# Substitutions in a helical minibinder against a Cytophagales protein

The target was a carboxypeptidase regulatory-like domain-containing protein from Cytophagales, and the sequence used may represent only one domain of it.

Target sequence: MRGFAILLLVLNFSCVATQPQQGIKGQVFWISGNQLPGPDAVKSAHYGVQREVHIYELTTLQDVTMSSDGFFTDIKTRHITTITTKADGSFMIKLPSGDYSVFVKEAAGLYANLFNKNNAINPVAVKDGQYTWLPISIDYEAAY

The binder, a helical chain of 64 residues, began as: QLEKEFKKAKKEIKELIKEMSKFNPALAEEFEKFLNEAEKAGDLKKLRKILRRLRRIFFRRVKQ

Backbone model:
Amino acid sequence: MRGFAILLLVLNFSCVATQPQQGIKGQVFWISGNQLPGPDAVKSAHYGVQREVHIYELTTLQDVTMSSDGFFTDIKTRHITTITTKADGSFMIKLPSGDYSVFVKEAAGLYANLFNKNNAINPVAVKDGQYTWLPISIDYEAAY
Amino acid sequence: QLEKEFKKAKKEIKELIKEMSKFNPALAEEFEKFLNEAEKAGDLKKLRKILRRLRRIFFRRVKQ
């Protein structure tokens, strides 16, 4: 009976250790102020920032509650993982091939600002053997 | 003066929602709801937030 427990622990560790070289590489930026050329542009900001990046299965408008400011709650799709970026906003995460939605945690909730034609929110596709580049702009205090 | 700014923001929001409905009708419908809520409340601050959000969405779409 004692040899049973040791063997089971070893098997579990081996099954989850290997992941292919694929996923998301990106950078989170803070963007504020007037982003159009002109005299007010001197008050603008654009720099990499440390944030929590929340990765979900592909999420559409039907799967969430959206505020008028671009924040999301009550996300019905599965949460995959959360990663904290480096101080300059850079991050990398290994993921299976598939489609994901990416949110950034802010004081007011999870933020996203891109939609495709199918109403997917900050969609990103991970393909076999590749990293997808994803720049993320936290721009709810920017003017365009 | 505040009434003029309210009407101006509302007019621009309606124009942007109409343009959005050509490529993303479901998203346009959500912004109609936001506009209606802000109008009922008389909330100029919320209208300005809606307008900034719409401008951000259009700006990001052009850069894609």

The site on the target comprised L61, the stretch from M66 to G70, the segment from Y111 to N119, and a region formed by S137, D139, Y140 and Y144. The binder faced it mainly with helices 2 and 3. Every structure and outcome described here came from computation, and none was measured in an assay. Each trial was compared with its parent, the best design up to that point.

## The helical face and the C-terminus

In trial 1, F34I together with R55L was predicted to be strongly detrimental to binding. In the parent, F34 of helix 2 lay against target M66, S67 and S68, while R55 of helix 3 only grazed target Y144. The variant could not be placed reliably on the target. Isoleucine may have been a poor substitute for the broad ring, but the two substitutions could not be separated. The starting design remained the parent.

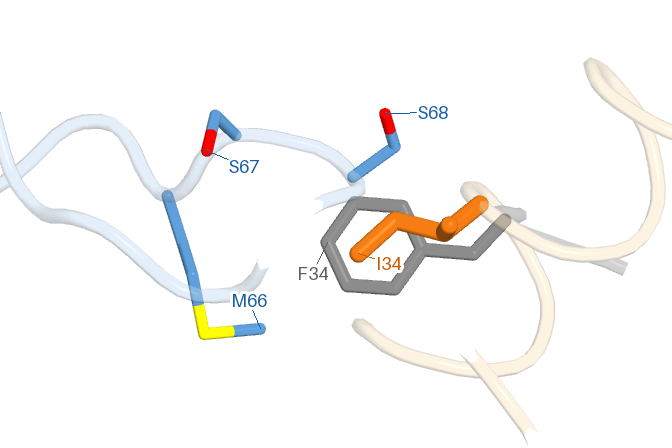
F34I beside target M66, S67 and S68, with the old side chain in gray, the new one in orange and target residues in blue. Throughout, dashed lines are the polar contacts of just the one model drawn; the text counts only contacts that most of the models share.

In trial 2, the form carrying I50A and Q64S was predicted to perform far worse than the parent, and it was discarded. Binder I50, in helix 3, had only brushed target S68, as the terminal Q64 had target L114. No dependable pose emerged, and such marginal contacts did not account for so large a loss.

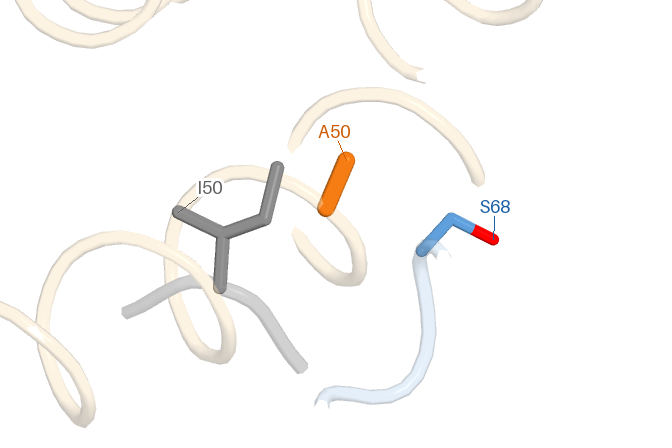
I50A beside target S68.

With R56Y introduced in trial 3, the predicted affinity fell. From helix 3, the arginine had formed a salt bridge with target D139, hydrogen-bonded to the backbone of target D69 and Y140, and rested against target D139, Y140 and Y144. The tyrosine variant had no well-defined pose and was not kept. A rigid ring may have fitted poorly among these polar groups.

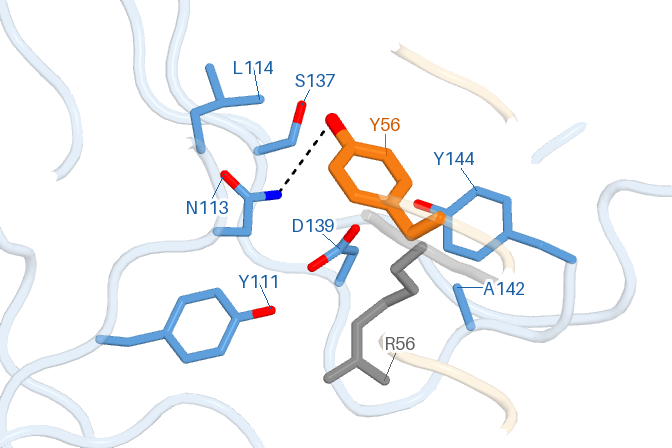
R56Y among target Y111, D139 and Y144.

The predicted outcome of Q64N, in trial 4, was no real change in binding. The shorter amide made no persistent contact with the target, but the binder's glutamine had scarcely reached target L114, so there was apparently little to lose. The parent was retained.

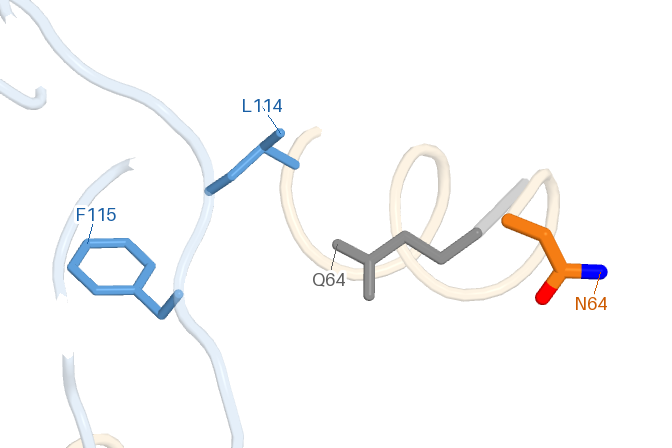
Q64N near target L114 and F115.

In trial 5, L27V with K46M weakened predicted binding. Binder L27, in helix 2, had nestled against the hydrophobic target residues L61, M66 and F115, whereas K46, in helix 3, had only skimmed target S68. Valine might have been too short to span that patch, although the uncertain pose and the accompanying substitution left this unproven. Neither was carried forward.

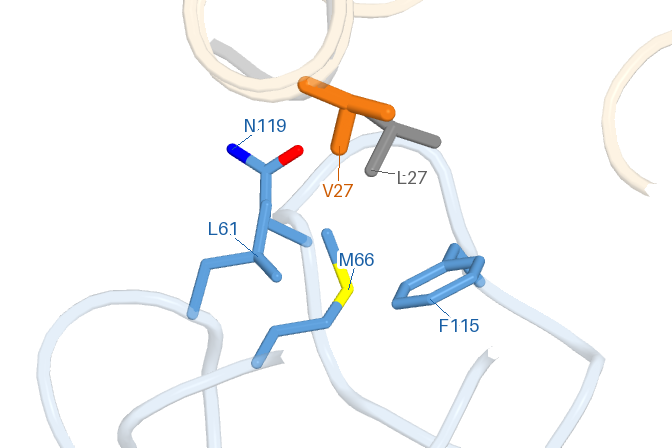
L27V near target L61, M66 and F115, with the variant laid onto the earlier design's pose.

## Helix 3 and its flanking positions

With R53H and F59I, in trial 6, the binder was expected to track the parent closely. Binder R53 had hydrogen-bonded to the backbone of target S67 and lain against target D69 and G70, while the histidine touched only G70. Isoleucine lost the contact that binder F59 had made with target Y144.

The pose also shifted. Binder F23 met target L61 and N119, binder N24 exchanged its hydrogen bonds to target N116 and N119 for one to the backbone of target L61, and binder L27 left target L61. These gains and losses may have balanced, and the parent stayed in place.

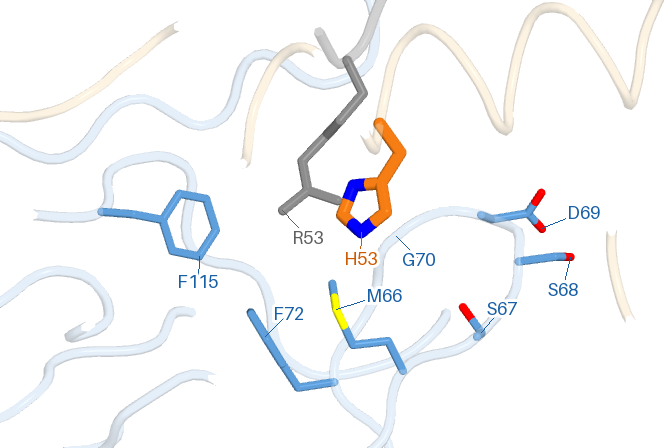
R53H beside target S67, D69 and G70.

In trial 7, K49A together with R56N was predicted to be neutral for binding. The pair removed the salt bridges from binder K49, in helix 3, to target D69 and from binder R56 to target D139. Asparagine nevertheless hydrogen-bonded to the backbone of target D139 and stayed against target D139 and Y144, while binder R53 gained contacts with target Y111, A112 and N113. This suggested that the charge pairs were dispensable when other contacts replaced them. The variant was not adopted.

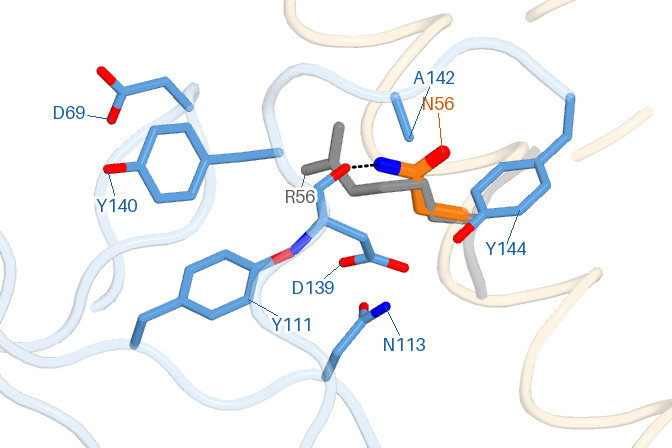
R56N among target D69, D139, Y140 and Y144.

In trial 8, the form with L27Y and R56F was predicted to perform far worse than the parent and was dropped. It put a larger, partly polar ring where the binder's leucine had met target L61, M66 and F115. It also replaced the arginine near target D139 with a side chain unable to form conventional hydrogen bonds. Either could have been disruptive, but no trustworthy pose was available to distinguish them.

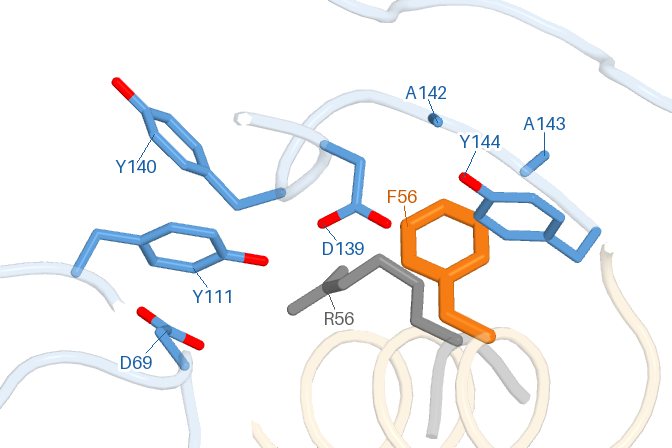
R56F near target D69, D139 and Y144, with the variant laid onto the earlier design's pose.

With E30F and R56Y introduced in trial 9, the predicted affinity fell steeply, and the parent was kept. Binder E30, in helix 2, had rested on target M66, a seemingly suitable neighbor for phenylalanine, yet the variant found no convincing placement. Since R56Y alone had cost less, E30F probably added to the damage in this combination.

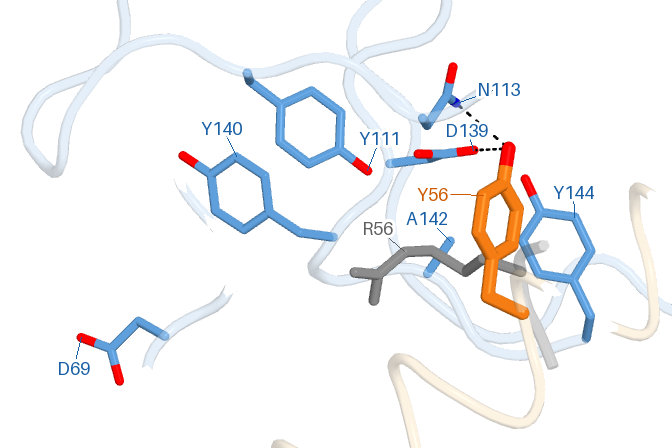
R56Y among target D69, D139, Y140 and Y144.

The predicted outcome of I50N, in trial 10, was a large loss of binding, and it too was set aside. The pose was unresolved, and the isoleucine's faint contact with target S68 offered no explanation. One inference, consistent with trial 2, was that this hydrophobic side chain supported the binder's own helical packing, which a small or polar replacement would undermine.

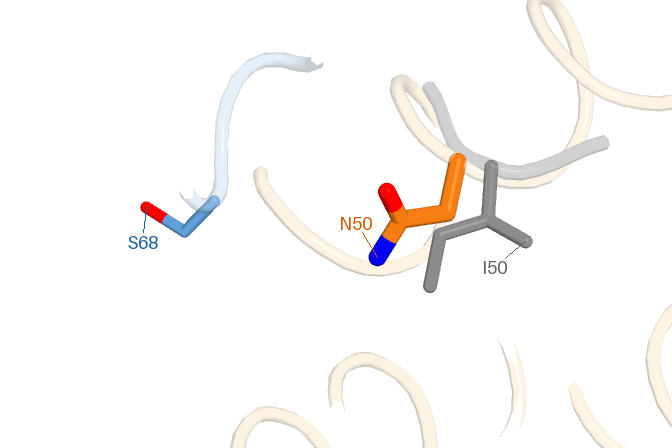
I50N beside target S68.

In trial 11, Q64M preserved predicted binding. Methionine settled against target L114, which the binder's glutamine had only just touched. The hydrophobic pairing brought no clear benefit, perhaps because a chain terminus is mobile, and the starting design continued as the parent.

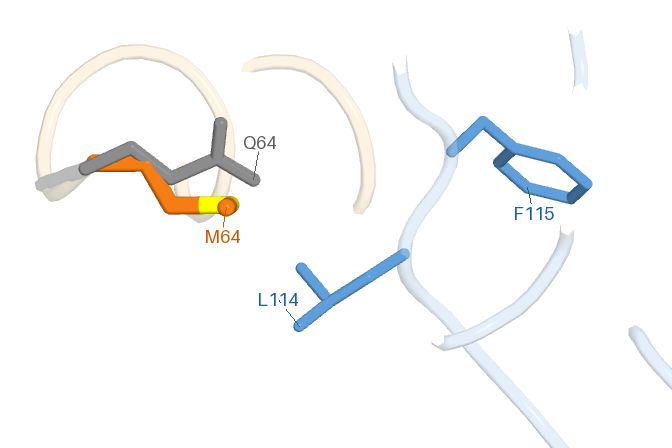
Q64M near target L114 and F115.

## The surface around target M66 and F115

With A26L and R53H, in trial 12, the binder was expected to outbind the parent by a wide margin. Binder A26, in helix 2, had hardly reached target L61 and N119, whereas leucine packed against N119. Histidine gave up the arginine's hydrogen bond to target S67, but lay against target M66, S68, D69 and G70 and hydrogen-bonded to the backbone of S68 and G70.

A compact ring with polar nitrogens plausibly suited this stretch of accessible backbone. However, R53H had brought no gain alongside F59I, and A26L was never tested alone, so the credit belonged to the pair. This design became the new parent.

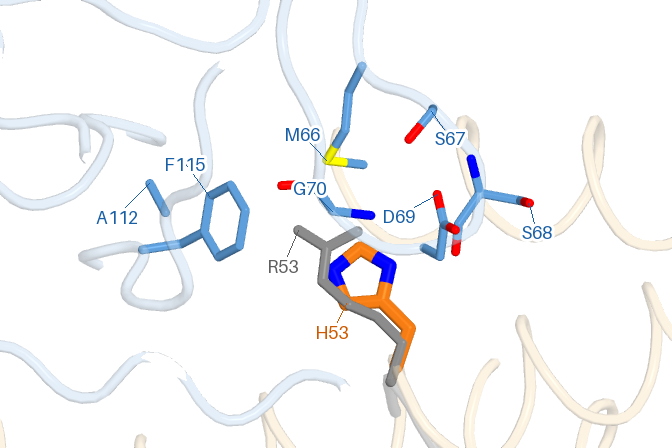
R53H against target M66, S68, D69 and G70.

In trial 13, I50H together with H53N was predicted to be highly detrimental to binding, and neither was kept. The new histidine at position 50 pressed on target S68. Asparagine held the backbone hydrogen bond to S68 and the contact with target D69, but lost target M66 and G70. Binder E30 replaced binder F31 against target M66, and binder R55 and R56 lost contacts with target Y144 and Y111, respectively. Both the reduced coverage at position 53 and the removal of I50 could have contributed.

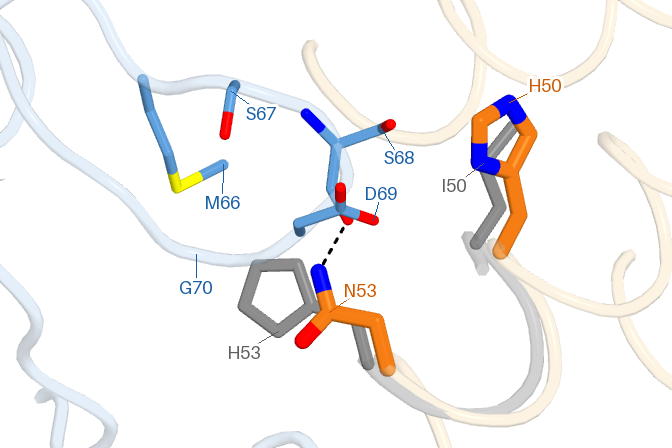
H53N and I50H beside the target stretch from M66 to G70.

In trial 14, the F34Y form was predicted to perform worse than the parent and was not retained. Tyrosine stayed against target S67 and S68, but a hydrogen bond to the backbone of target M66 replaced the phenylalanine's packing on that residue. The new bond may not have repaid the cost of taking a hydroxyl group out of water.

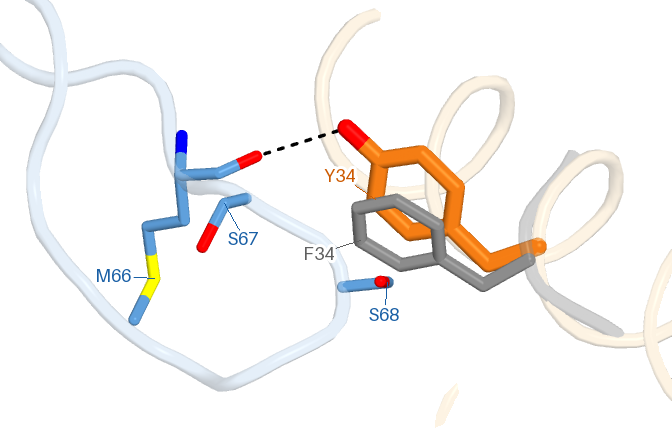
F34Y near target M66, S67 and S68, with the old binder laid onto the new pose.

With F31Y introduced in trial 15, the predicted affinity fell, leaving the parent unchanged. Binder F31, in helix 2, had leaned on target M66. Tyrosine kept that contact and also reached target S68, hydrogen-bonding to its backbone, but binder H53 lost its hold on target M66. The added hydroxyl may have crowded the histidine.

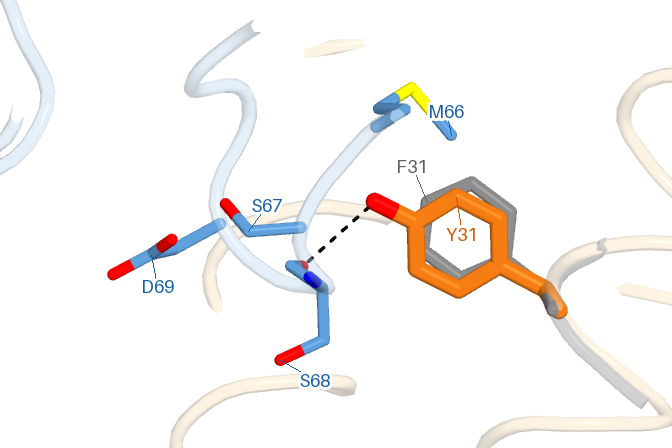
F31Y beside target M66 and S68.

The predicted outcome of I57G, in trial 16, was a loss of binding, so the isoleucine stayed. From helix 3 it had packed against target F115, a contact that glycine could not sustain. Binder H53 also came away from target M66 and S68. Binder I50 gained packing on target S68, and binder R56 gained hydrogen bonds to the backbone of target D139 and Y140, but these did not compensate. Both the missing hydrophobic bulk and glycine's tendency to loosen helices were plausible causes.

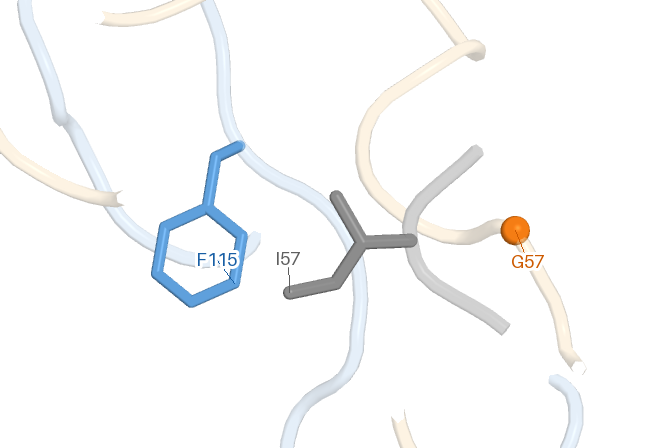
I57G opposite target F115.

## The contact with target Y144

In trial 17, F59L weakened predicted binding and was not adopted. Leucine, like the phenylalanine before it in helix 3, lay against target Y144, but binder R55 lost its contact with that tyrosine. A flat ring may have matched Y144 better than a branched aliphatic group. The neutral result with F59I did not settle the point, because that trial included R53H and a shifted pose.

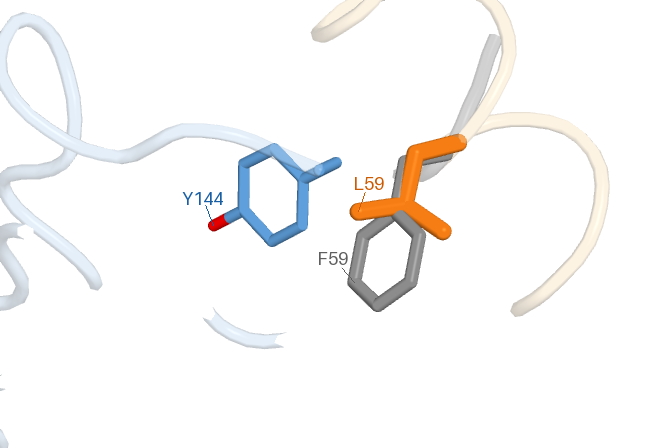
F59L beside target Y144.

With F59Y, in trial 18, the binder was expected to outbind the parent. Tyrosine maintained the aromatic packing on target Y144, while binder R56 lost its salt bridge with target D139. No new hydrogen bond appeared, so the contacts did not explain the gain. The substitution was carried forward.

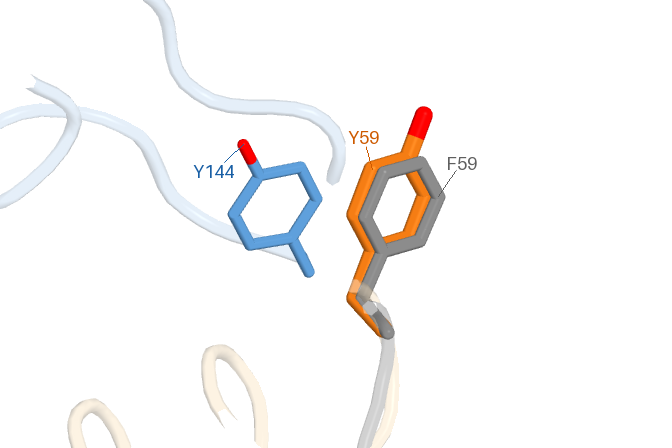
F59Y beside target Y144.

## The assembled interface

The best design overall carried A26L, R53H and F59Y. It had a confidently modelled interface and was predicted to bind far better than the starting design.

Final sequence: QLEKEFKKAKKEIKELIKEMSKFNPLLAEEFEKFLNEAEKAGDLKKLRKILRHLRRIFYRRVKQ

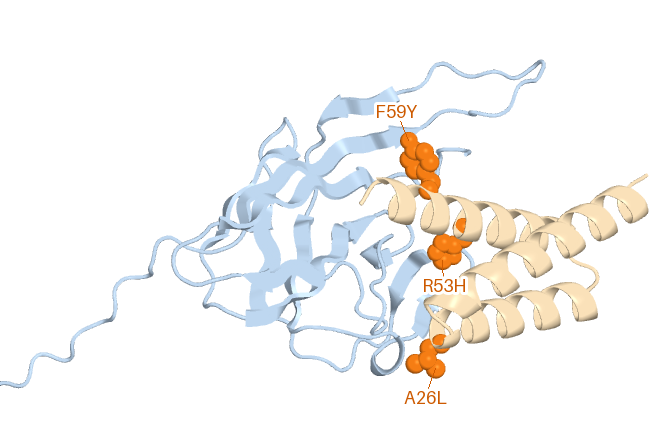
The whole final complex, with the target in pale blue, the binder in pale orange and the side chains that differ from the start as orange spheres.

The predictions favored a hydrophobic binder face, with L27, F31, F34 and I57 covering the patch formed by target L61, M66 and F115. They also favored the combination of binder L26 against target N119 and binder H53 along target M66 to G70. An aromatic residue at binder position 59, preferably tyrosine, suited target Y144.

Polar contacts bordered this face. Binder N24 hydrogen-bonded to target N116 and N119, and binder R60 engaged target S137, D139 and Y144, although neither position was varied. Binder position 56 appeared to prefer a non-aromatic hydrogen-bond donor, arginine or possibly asparagine, with no strict need for a salt bridge. Position 64 tolerated both asparagine and methionine.

The predictions argued against rings at binder position 56, added hydroxyls at 31 and 34, glycine at 57 and leucine at 59. They also favored leaving binder L27 and I50 intact, since every variant that replaced either lost predicted affinity, although L27 was only ever changed alongside another residue.